# Mutating a nanobody against a halobacterial histone acetyltransferase

The target is a histone acetyltransferase from Halobacteria.

Target sequence: MTRRLPLPDVRPTQLYISSEKLEGVLDWFDFDEPNGDPLPAFEHEGTWYLSDGHTRAVAAVLAGAETLQIRRDEHVREEYDFDAYLTCIEWCDDAGVETVRDLIGRVVEPETFEERWSERCQSIHE

Starting nanobody, numbered sequentially along its chain: QVQLVESGGGLVQAEGSLRLSCLVSGDDISDDAMGWYRQAPGKQREFVARINAIGTTIYADSVRGRFTISKDNSKKTLYLQMGSLQPEDTAVYYCRLESYYDYWGQGTQVTVSS

Predicted structure:
Amino acid sequence: MTRRLPLPDVRPTQLYISSEKLEGVLDWFDFDEPNGDPLPAFEHEGTWYLSDGHTRAVAAVLAGAETLQIRRDEHVREEYDFDAYLTCIEWCDDAGVETVRDLIGRVVEPETFEERWSERCQSIHE
Amino acid sequence: QVQLVESGGGLVQAEGSLRLSCLVSGDDISDDAMGWYRQAPGKQREFVARINAIGTTIYADSVRGRFTISKDNSKKTLYLQMGSLQPEDTAVYYCRLESYYDYWGQGTQVTVSS
């Protein structure tokens, strides 16, 4: 199922954006149609959260999008991922990252992304 | 332009091991889900393993405990370590990248002889 939600109604689960990934996305991104394929998301306690596609979401915001198109990510609830995403939600809450727009100031170089995000996420699973 | 190239397949005896690699060019993979799928002759492509955007790993029941998926973001490479291989694991193995589009590699053949 696909939904179009206002930007504030879709919350991130990622604290940073890789500058290399953003550059790669911007090379092919359609700025005239910023809500291309729906972004994967899940609903928890009445709120929608992105499970993936944060860099595409940032690109959409940079292109002036006021809404995001999302689809339900069935893997999050069916595949035991959910506890890890709850941890990511807590990290975003603690850091004041409440909307995708808050990620614009959190674009970092790939080495910093690996150190501050990827390795942190890996620690959940150890 | 995003491309996925699998390697590391080959012929191996039962109970042997192989390590598959999938090199991604044209994109940063650090926050994308990726996975391995396989297709035996005359069968539909089936799920093998997935690592999601935050590093959670998921395995098909038939491979759990024998296969390990991992990803090295700096090398833009996805791995599948396959152990305790059996003839039933014989298939073409495909890498998948879940980015803006679903991207697939061309596949690498794994053949397990008894």

All structures here are computational predictions, and all outcomes are computed from their interfaces rather than measured.

## N52T/T56R/I58L/Y100A

Problem: The starting nanobody is the first parent, meaning the best design so far. How does it respond to N52T/T56R/I58L/Y100A?

Solution: The candidate ranks far worse and cannot be placed reliably on the target. In the parent's CDR2, N52 hydrogen-bonds to target D81 and T56 to target H125, while I58 rests against target E79. In CDR3, Y100 meets target W28 and R56. No single mutation can be blamed.

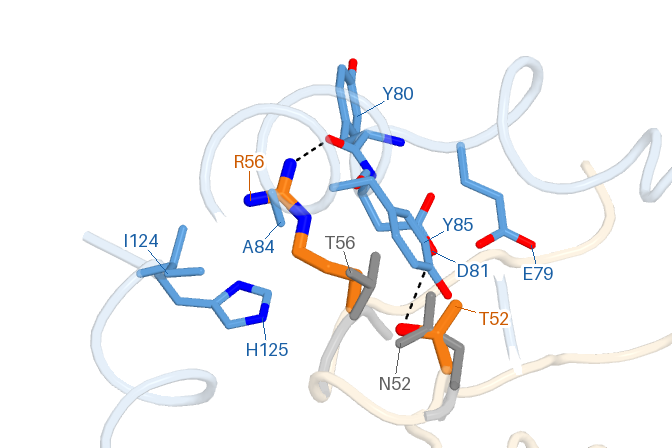
T56R and N52T, old side chains gray and new ones orange, with target Y80, D81 and H125 in blue. Dashes in these pictures mark polar contacts in a single prediction; only those that persist from model to model count as bonds in the text.

## D28H/S30K/R50Y/Y100R

Problem: What does D28H/S30K/R50Y/Y100R do?

Solution: Predicted binding is much weaker, with no dependable pose. The parent's D28 hydrogen-bonds to target S18, S30 lies against target F113, and R50 grazes target H75. Replacing Y100 with arginine could put a positive charge beside target R56, though that effect is not isolated.

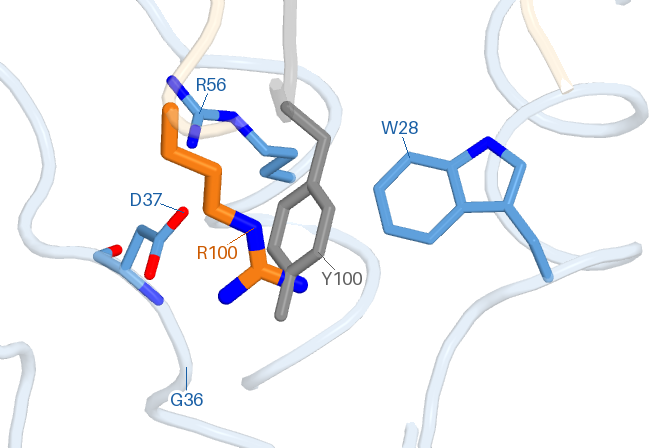
Y100R laid onto the parent's pose, near target W28, D37 and R56.

## G55F/T56S

Problem: How does G55F/T56S fare in CDR2?

Solution: It ranks better and becomes the parent. G55 only brushes target H125, whereas F55 lays its ring against target S118 and Q122. S56 trades threonine's contacts with target D81 and H125 for target Y80, and binder N52 gains a hydrogen bond to target Y85. Covering more of the target helix plausibly helps, but the pair shares the credit.

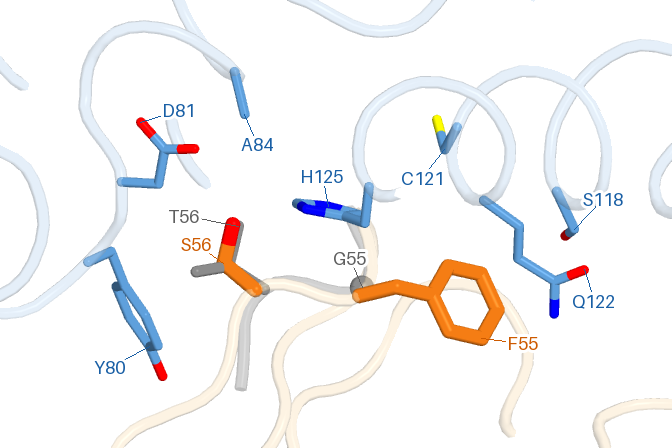
G55F and T56S with target Y80, S118, Q122 and H125.

## N52D/I54L/S56H/E98N

Problem: What follows from N52D/I54L/S56H/E98N?

Solution: A large predicted loss follows, and the placement becomes uncertain. The parent's I54 nestles among target A84, Y85, C88 and C121, a largely nonpolar patch. Binder N52 and S56 both contact target Y80, while E98 hardly reaches target D52. Disturbing this closely fitted loop may be the cost.

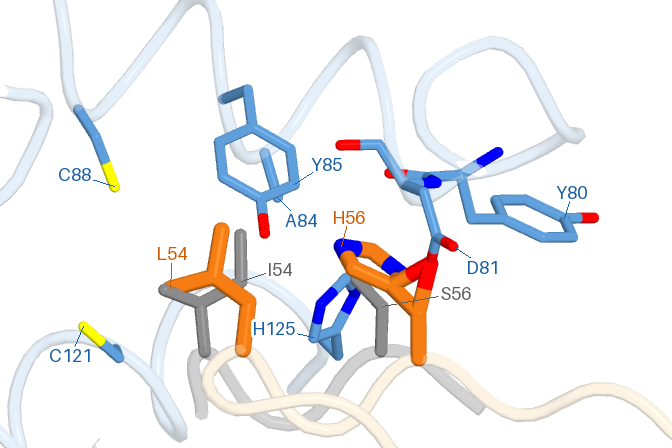
I54L and S56H with target Y80, Y85, C88 and C121.

## D28W/S30R/D32Y/Y100F

Problem: Where does D28W/S30R/D32Y/Y100F rank?

Solution: It ranks far lower, and no convincing complex emerges. Binder D32 can no longer form its salt bridge with target K21, and Y100 loses its hydroxyl. Much bulkier groups also replace D28 and S30, beside target K21 and F113 respectively, so lost charge pairing and crowding are both possible causes.

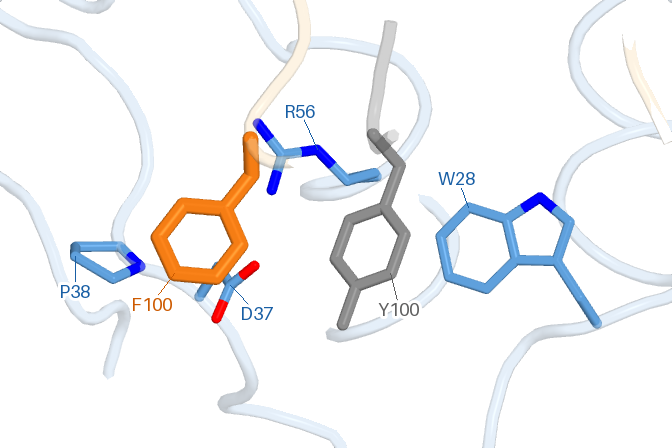
Y100F laid onto the parent's pose, near target W28, D37 and R56.

## D31L

Problem: What happens with D31L alone?

Solution: Predicted binding is weaker. Leucine contacts target K21 and F113 but cannot keep aspartate's hydrogen bond to target T55. Binder D27 also loses its salt bridge with target K21, and D28 its hydrogen bond to target S18. In this pose, the new packing apparently fails to repay those polar links.

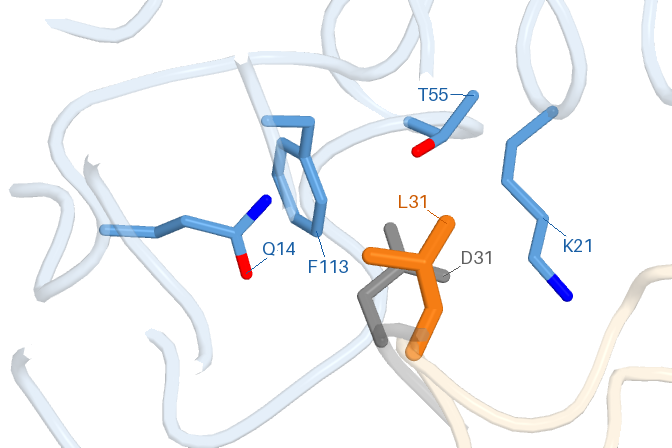
D31L with target K21, T55 and F113.

## S30D

Problem: How does S30D compare with the parent?

Solution: It ranks worse. Serine and aspartate both sit against target F113, so the added charge finds no partner, and framework residue N73 loses its hydrogen bond to target E114. An unpaired carboxylate against a nonpolar ring is a plausible penalty.

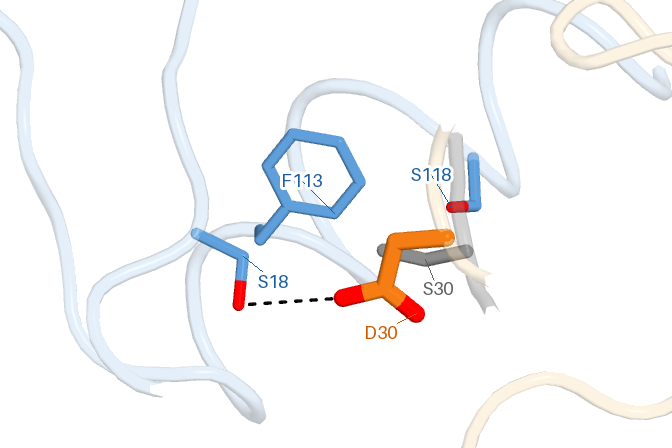
S30D with target S18, F113 and S118.

## D27S/D31P/I54T/Y100I

Problem: What is the effect of D27S/D31P/I54T/Y100I?

Solution: The candidate ranks far worse and binds in a different modelled orientation. Binder S27 and T54 hold no steady contacts, giving up the salt bridge to target K21 and the nonpolar patch around target Y85. P31 now meets target R71 and H75, and I100 target D52 and Y80, apparently a poor exchange.

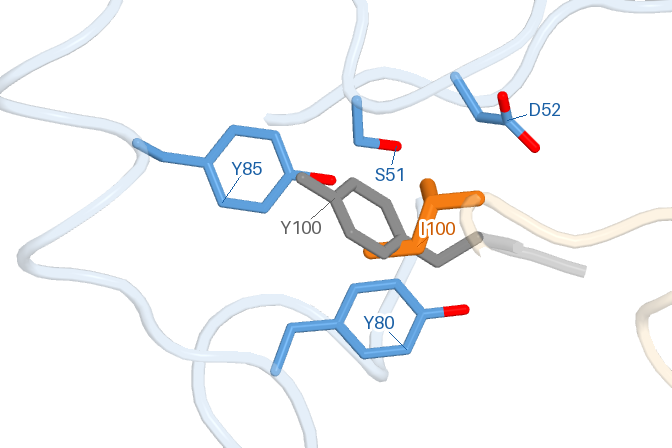
Y100I with the parent overlaid on the candidate's pose, near target D52 and Y80.

## R50Y

Problem: Does R50Y alone change the ranking?

Solution: Yes, it ranks lower. Arginine lightly touches target H75, E79 and Y80, while tyrosine grazes only the last. Binder Y100 also loses contact with target D37. Removing a positive charge near the target's acidic E79 may explain the result.

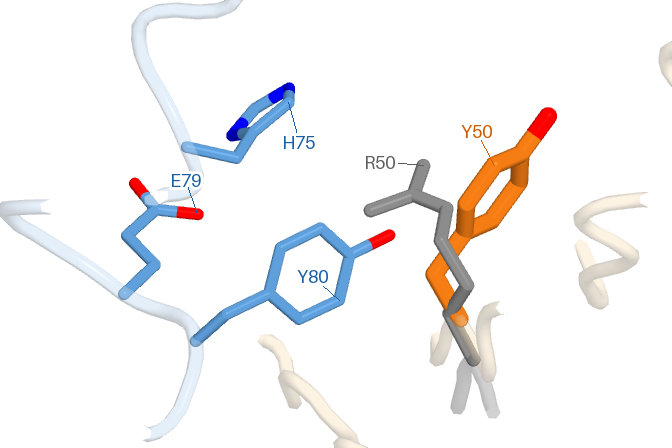
R50Y with target H75, E79 and Y80.

## S56N

Problem: What comes of S56N?

Solution: Predicted binding is about the same, and the parent keeps serine. Asparagine retains target Y80, reaches target D81 and H125, and hydrogen-bonds to that aspartate's backbone. Extra contacts need not mean a better rank, perhaps because burying an amide also costs its bonds to water.

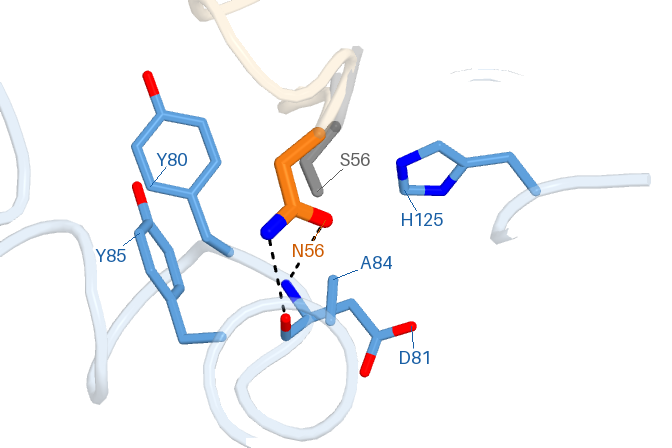
S56N with target Y80, D81 and H125.

## I54V/I58D

Problem: How does the complex respond to I54V/I58D?

Solution: The pair is predicted to destabilize it. The shorter V54 keeps most of isoleucine's contacts but loses target A84. D58 loses target Y80 and sets a negative charge beside target E79. Either could outweigh the salt bridge that binder R50 gains with that glutamate.

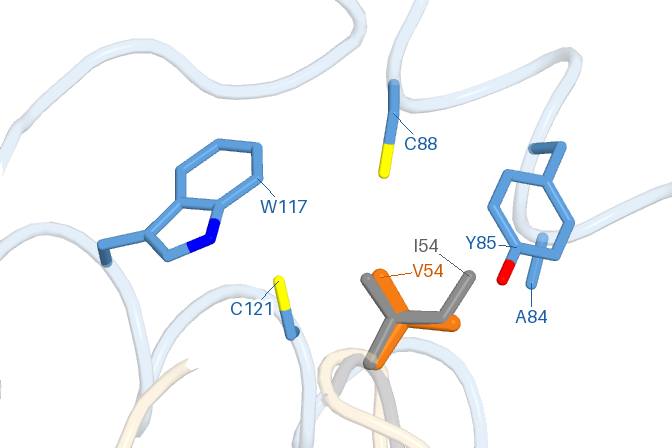
I54V with target A84, Y85, C88 and C121.

## D28T/D31S

Problem: What does D28T/D31S bring to CDR1?

Solution: It brings a predicted loss. T28 avoids aspartate's like charge near target E20 but gives up the hydrogen bond to target S18. S31 no longer bonds to target T55, and binder S99 loses its bond to target K21. The thinner polar network may be responsible.

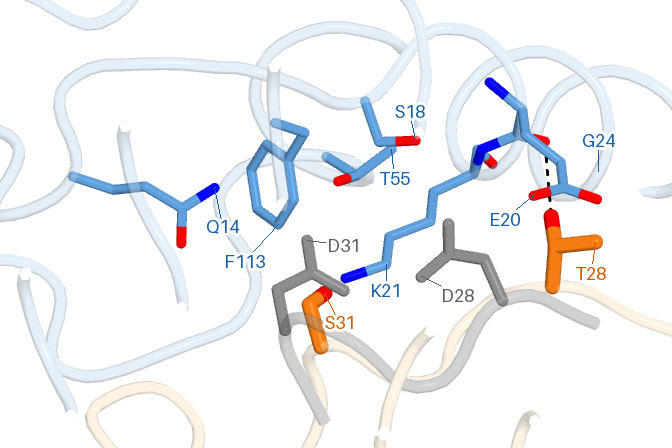
D28T and D31S with target S18, E20, K21 and T55.

## S30D/D31L/I58F/S99D

Problem: How do the mutations S30D/D31L/I58F/S99D behave together?

Solution: Predicted binding is stronger, making this the parent. The pose shifts, and D30 leaves target F113 for a salt bridge with target K21 and hydrogen bonds to target T55 and the R56 backbone. L31 rests on target D52, F58 covers target E79 and Y80, and D99 exchanges serine's bond to target K21 for a salt bridge with target R71. Binder R50 also pairs with target E79.

S30D and D31L each rank worse alone, so their value seems to depend on the shifted pose, where D30 has polar partners.

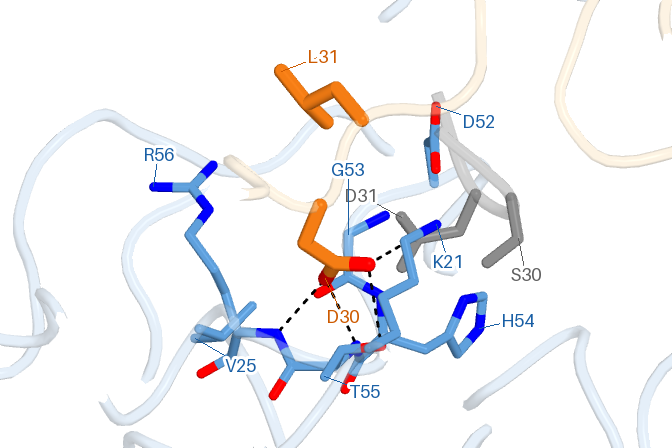
S30D and D31L with the parent overlaid on the candidate's pose, near target K21, D52, T55 and R56.

## D28Q/R50L/N52I/F55Y

Problem: Where does D28Q/R50L/N52I/F55Y stand against this parent?

Solution: It ranks far lower, without a trustworthy pose. Nonpolar replacements cannot preserve R50's salt bridge with target E79 or N52's hydrogen bond to target Y85. The changes to D28, beside target K21, and F55, against target S118, C121 and Q122, may also contribute.

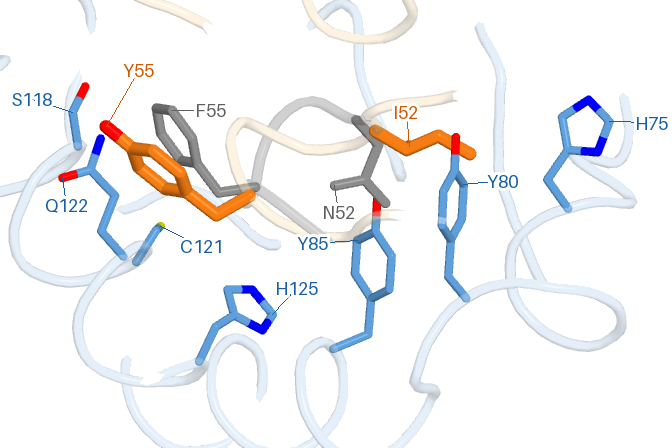
F55Y and N52I laid onto the parent's pose, near target Y80, Y85, S118 and Q122.

## D30S/L31D/A53F/F58I

Problem: What results from D30S/L31D/A53F/F58I?

Solution: The predicted loss is large. The pose shifts, returning S30 to target F113 and D31 to target T55, while I58 still meets target E79 and Y80. F53 reaches much further than alanine, to target Q14, Y85 and W117, but binder D32 and A33 lose their backbone bonds to target D52. Undoing the CDR1 arrangement probably matters, and the added bulk may too.

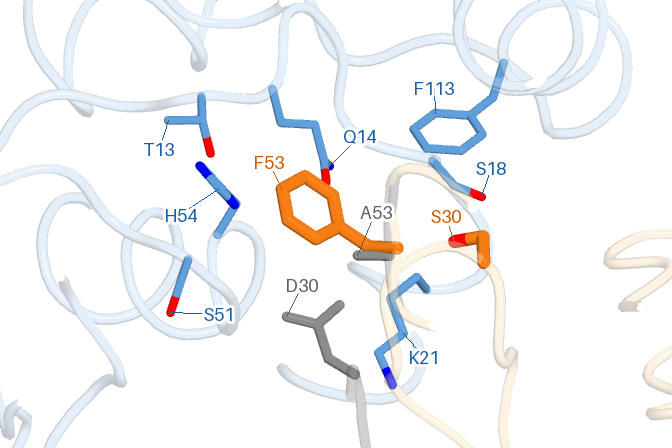
D30S and A53F with the parent overlaid on the candidate's pose, near target Q14, K21, S51 and F113.

## F55G/F58I

Problem: How does F55G/F58I affect the design?

Solution: It is predicted to destabilize the complex greatly, leaving no reliable placement. Glycine removes the ring lying on target S118, C121 and Q122, and isoleucine replaces the one on target E79 and Y80. This suggests that the parent depends on at least one of these aromatics.

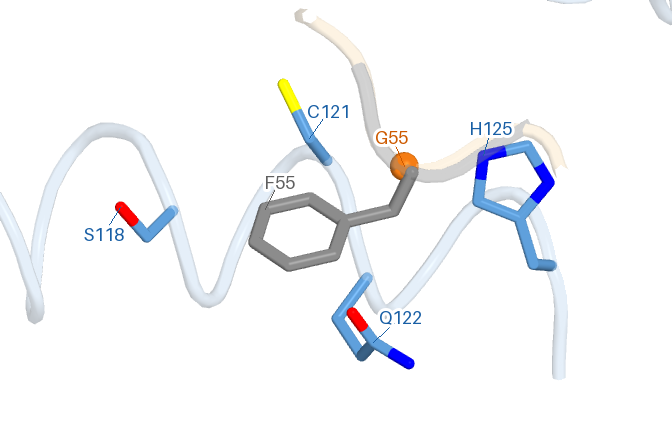
F55G with target S118, C121, Q122 and H125.

## D27I

Problem: What does D27I change?

Solution: The candidate ranks worse. Aspartate lies against target W28, which isoleucine only skims despite being hydrophobic. Binder D28 comes near the like charge of target E20, and D30 loses contacts with target G53 and T55. The cost may be spread along the loop.

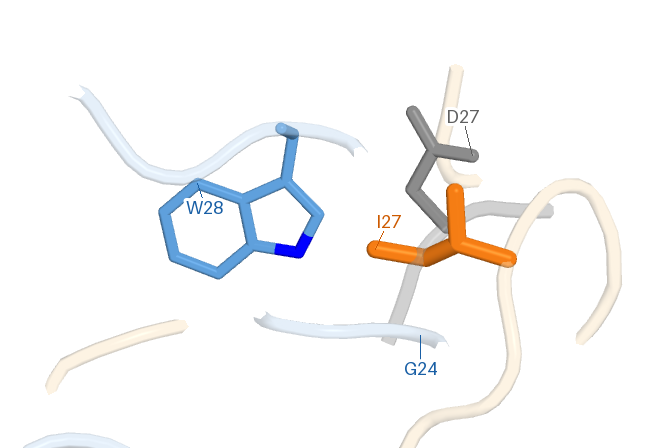
D27I with target G24 and W28.

## F58M

Problem: How does F58M fare?

Solution: Predicted binding is far weaker. Methionine keeps target E79 but loses target Y80, and the distant binder D30 lets go of target R56. A rigid ring against the tyrosine may steady this pose in a way that a flexible chain cannot.

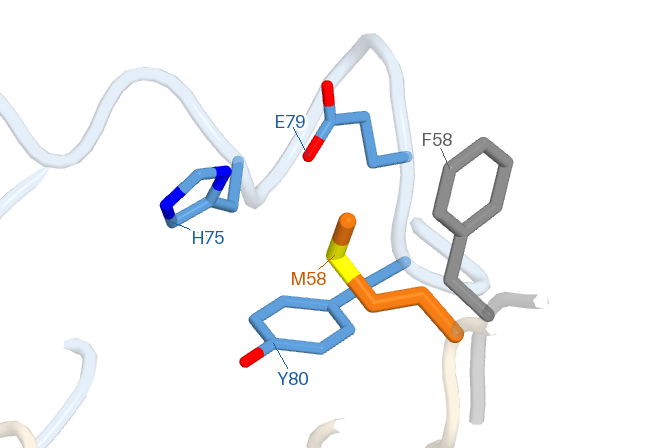
F58M with target H75, E79 and Y80.

## D28T

Problem: What does D28T do on its own?

Solution: It gives a predicted gain and is kept. Like aspartate, threonine contacts target K21 and G24 and bonds through its backbone to target W28. Binder A53 gains contact with target D52, while D30 loses its bonds to target T55 and Y100 its contact with target D37. These changes do not clearly explain the gain.

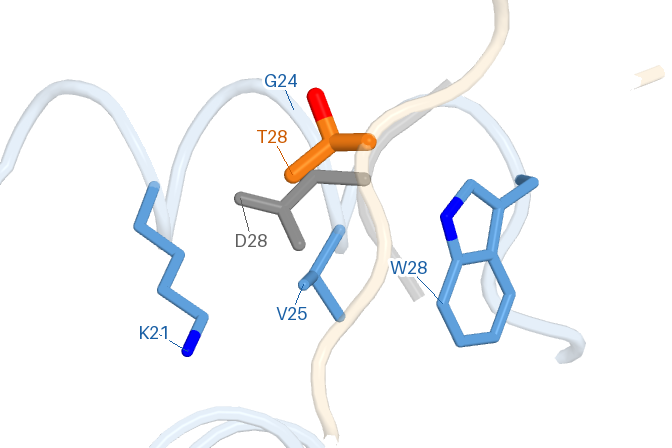
D28T with target K21, G24, V25 and W28.

## The resulting design and what the target wants

The best design carries D28T/S30D/D31L/G55F/T56S/I58F/S99D. It ranks far better than the start, and its interface is predicted with confidence.

Final sequence: QVQLVESGGGLVQAEGSLRLSCLVSGDTIDLDAMGWYRQAPGKQREFVARINAIFSTFYADSVRGRFTISKDNSKKTLYLQMGSLQPEDTAVYYCRLEDYYDYWGQGTQVTVSS

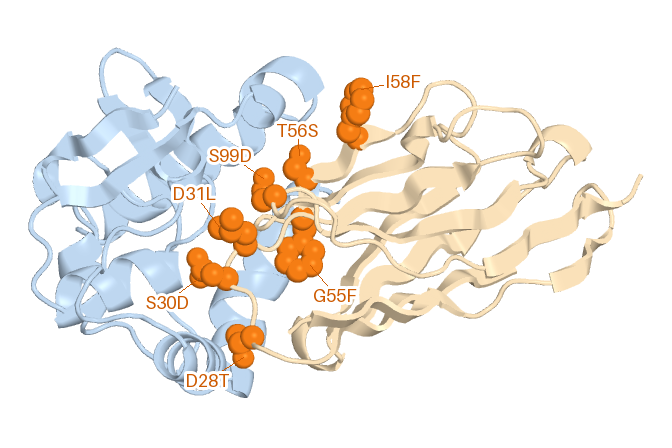
The final complex, with the target pale blue, the binder pale orange and side chains that differ from the start as orange spheres.

The predictions favor a CDR2 with a nonpolar core: I54 in the patch formed by target A84, Y85, C88 and C121, F55 on target S118 and Q122, and F58 on target E79 and Y80. Of these, only F58 is tested by a single mutation. Around them, binder R50 supplies a positive charge for target E79 and N52 a hydrogen bond to target Y85. Position 56 accepts serine or asparagine where tested.

In CDR1, they favor threonine at 28 and aspartate at 27, with D32 pairing with target K21. Binder D30, near target R56, and L31, on target P40 and D52, are favored as a set with F58 and with D99, which pairs with target R71.

They disfavor removing the CDR2 rings, replacing R50, and leaving a new charge without a partner. Every candidate that alters binder N52, I54 or Y100 also ranks lower, though always alongside other mutations. A mutation that loses in one pose can belong to a predicted gain in another, so each is best judged with its neighbors.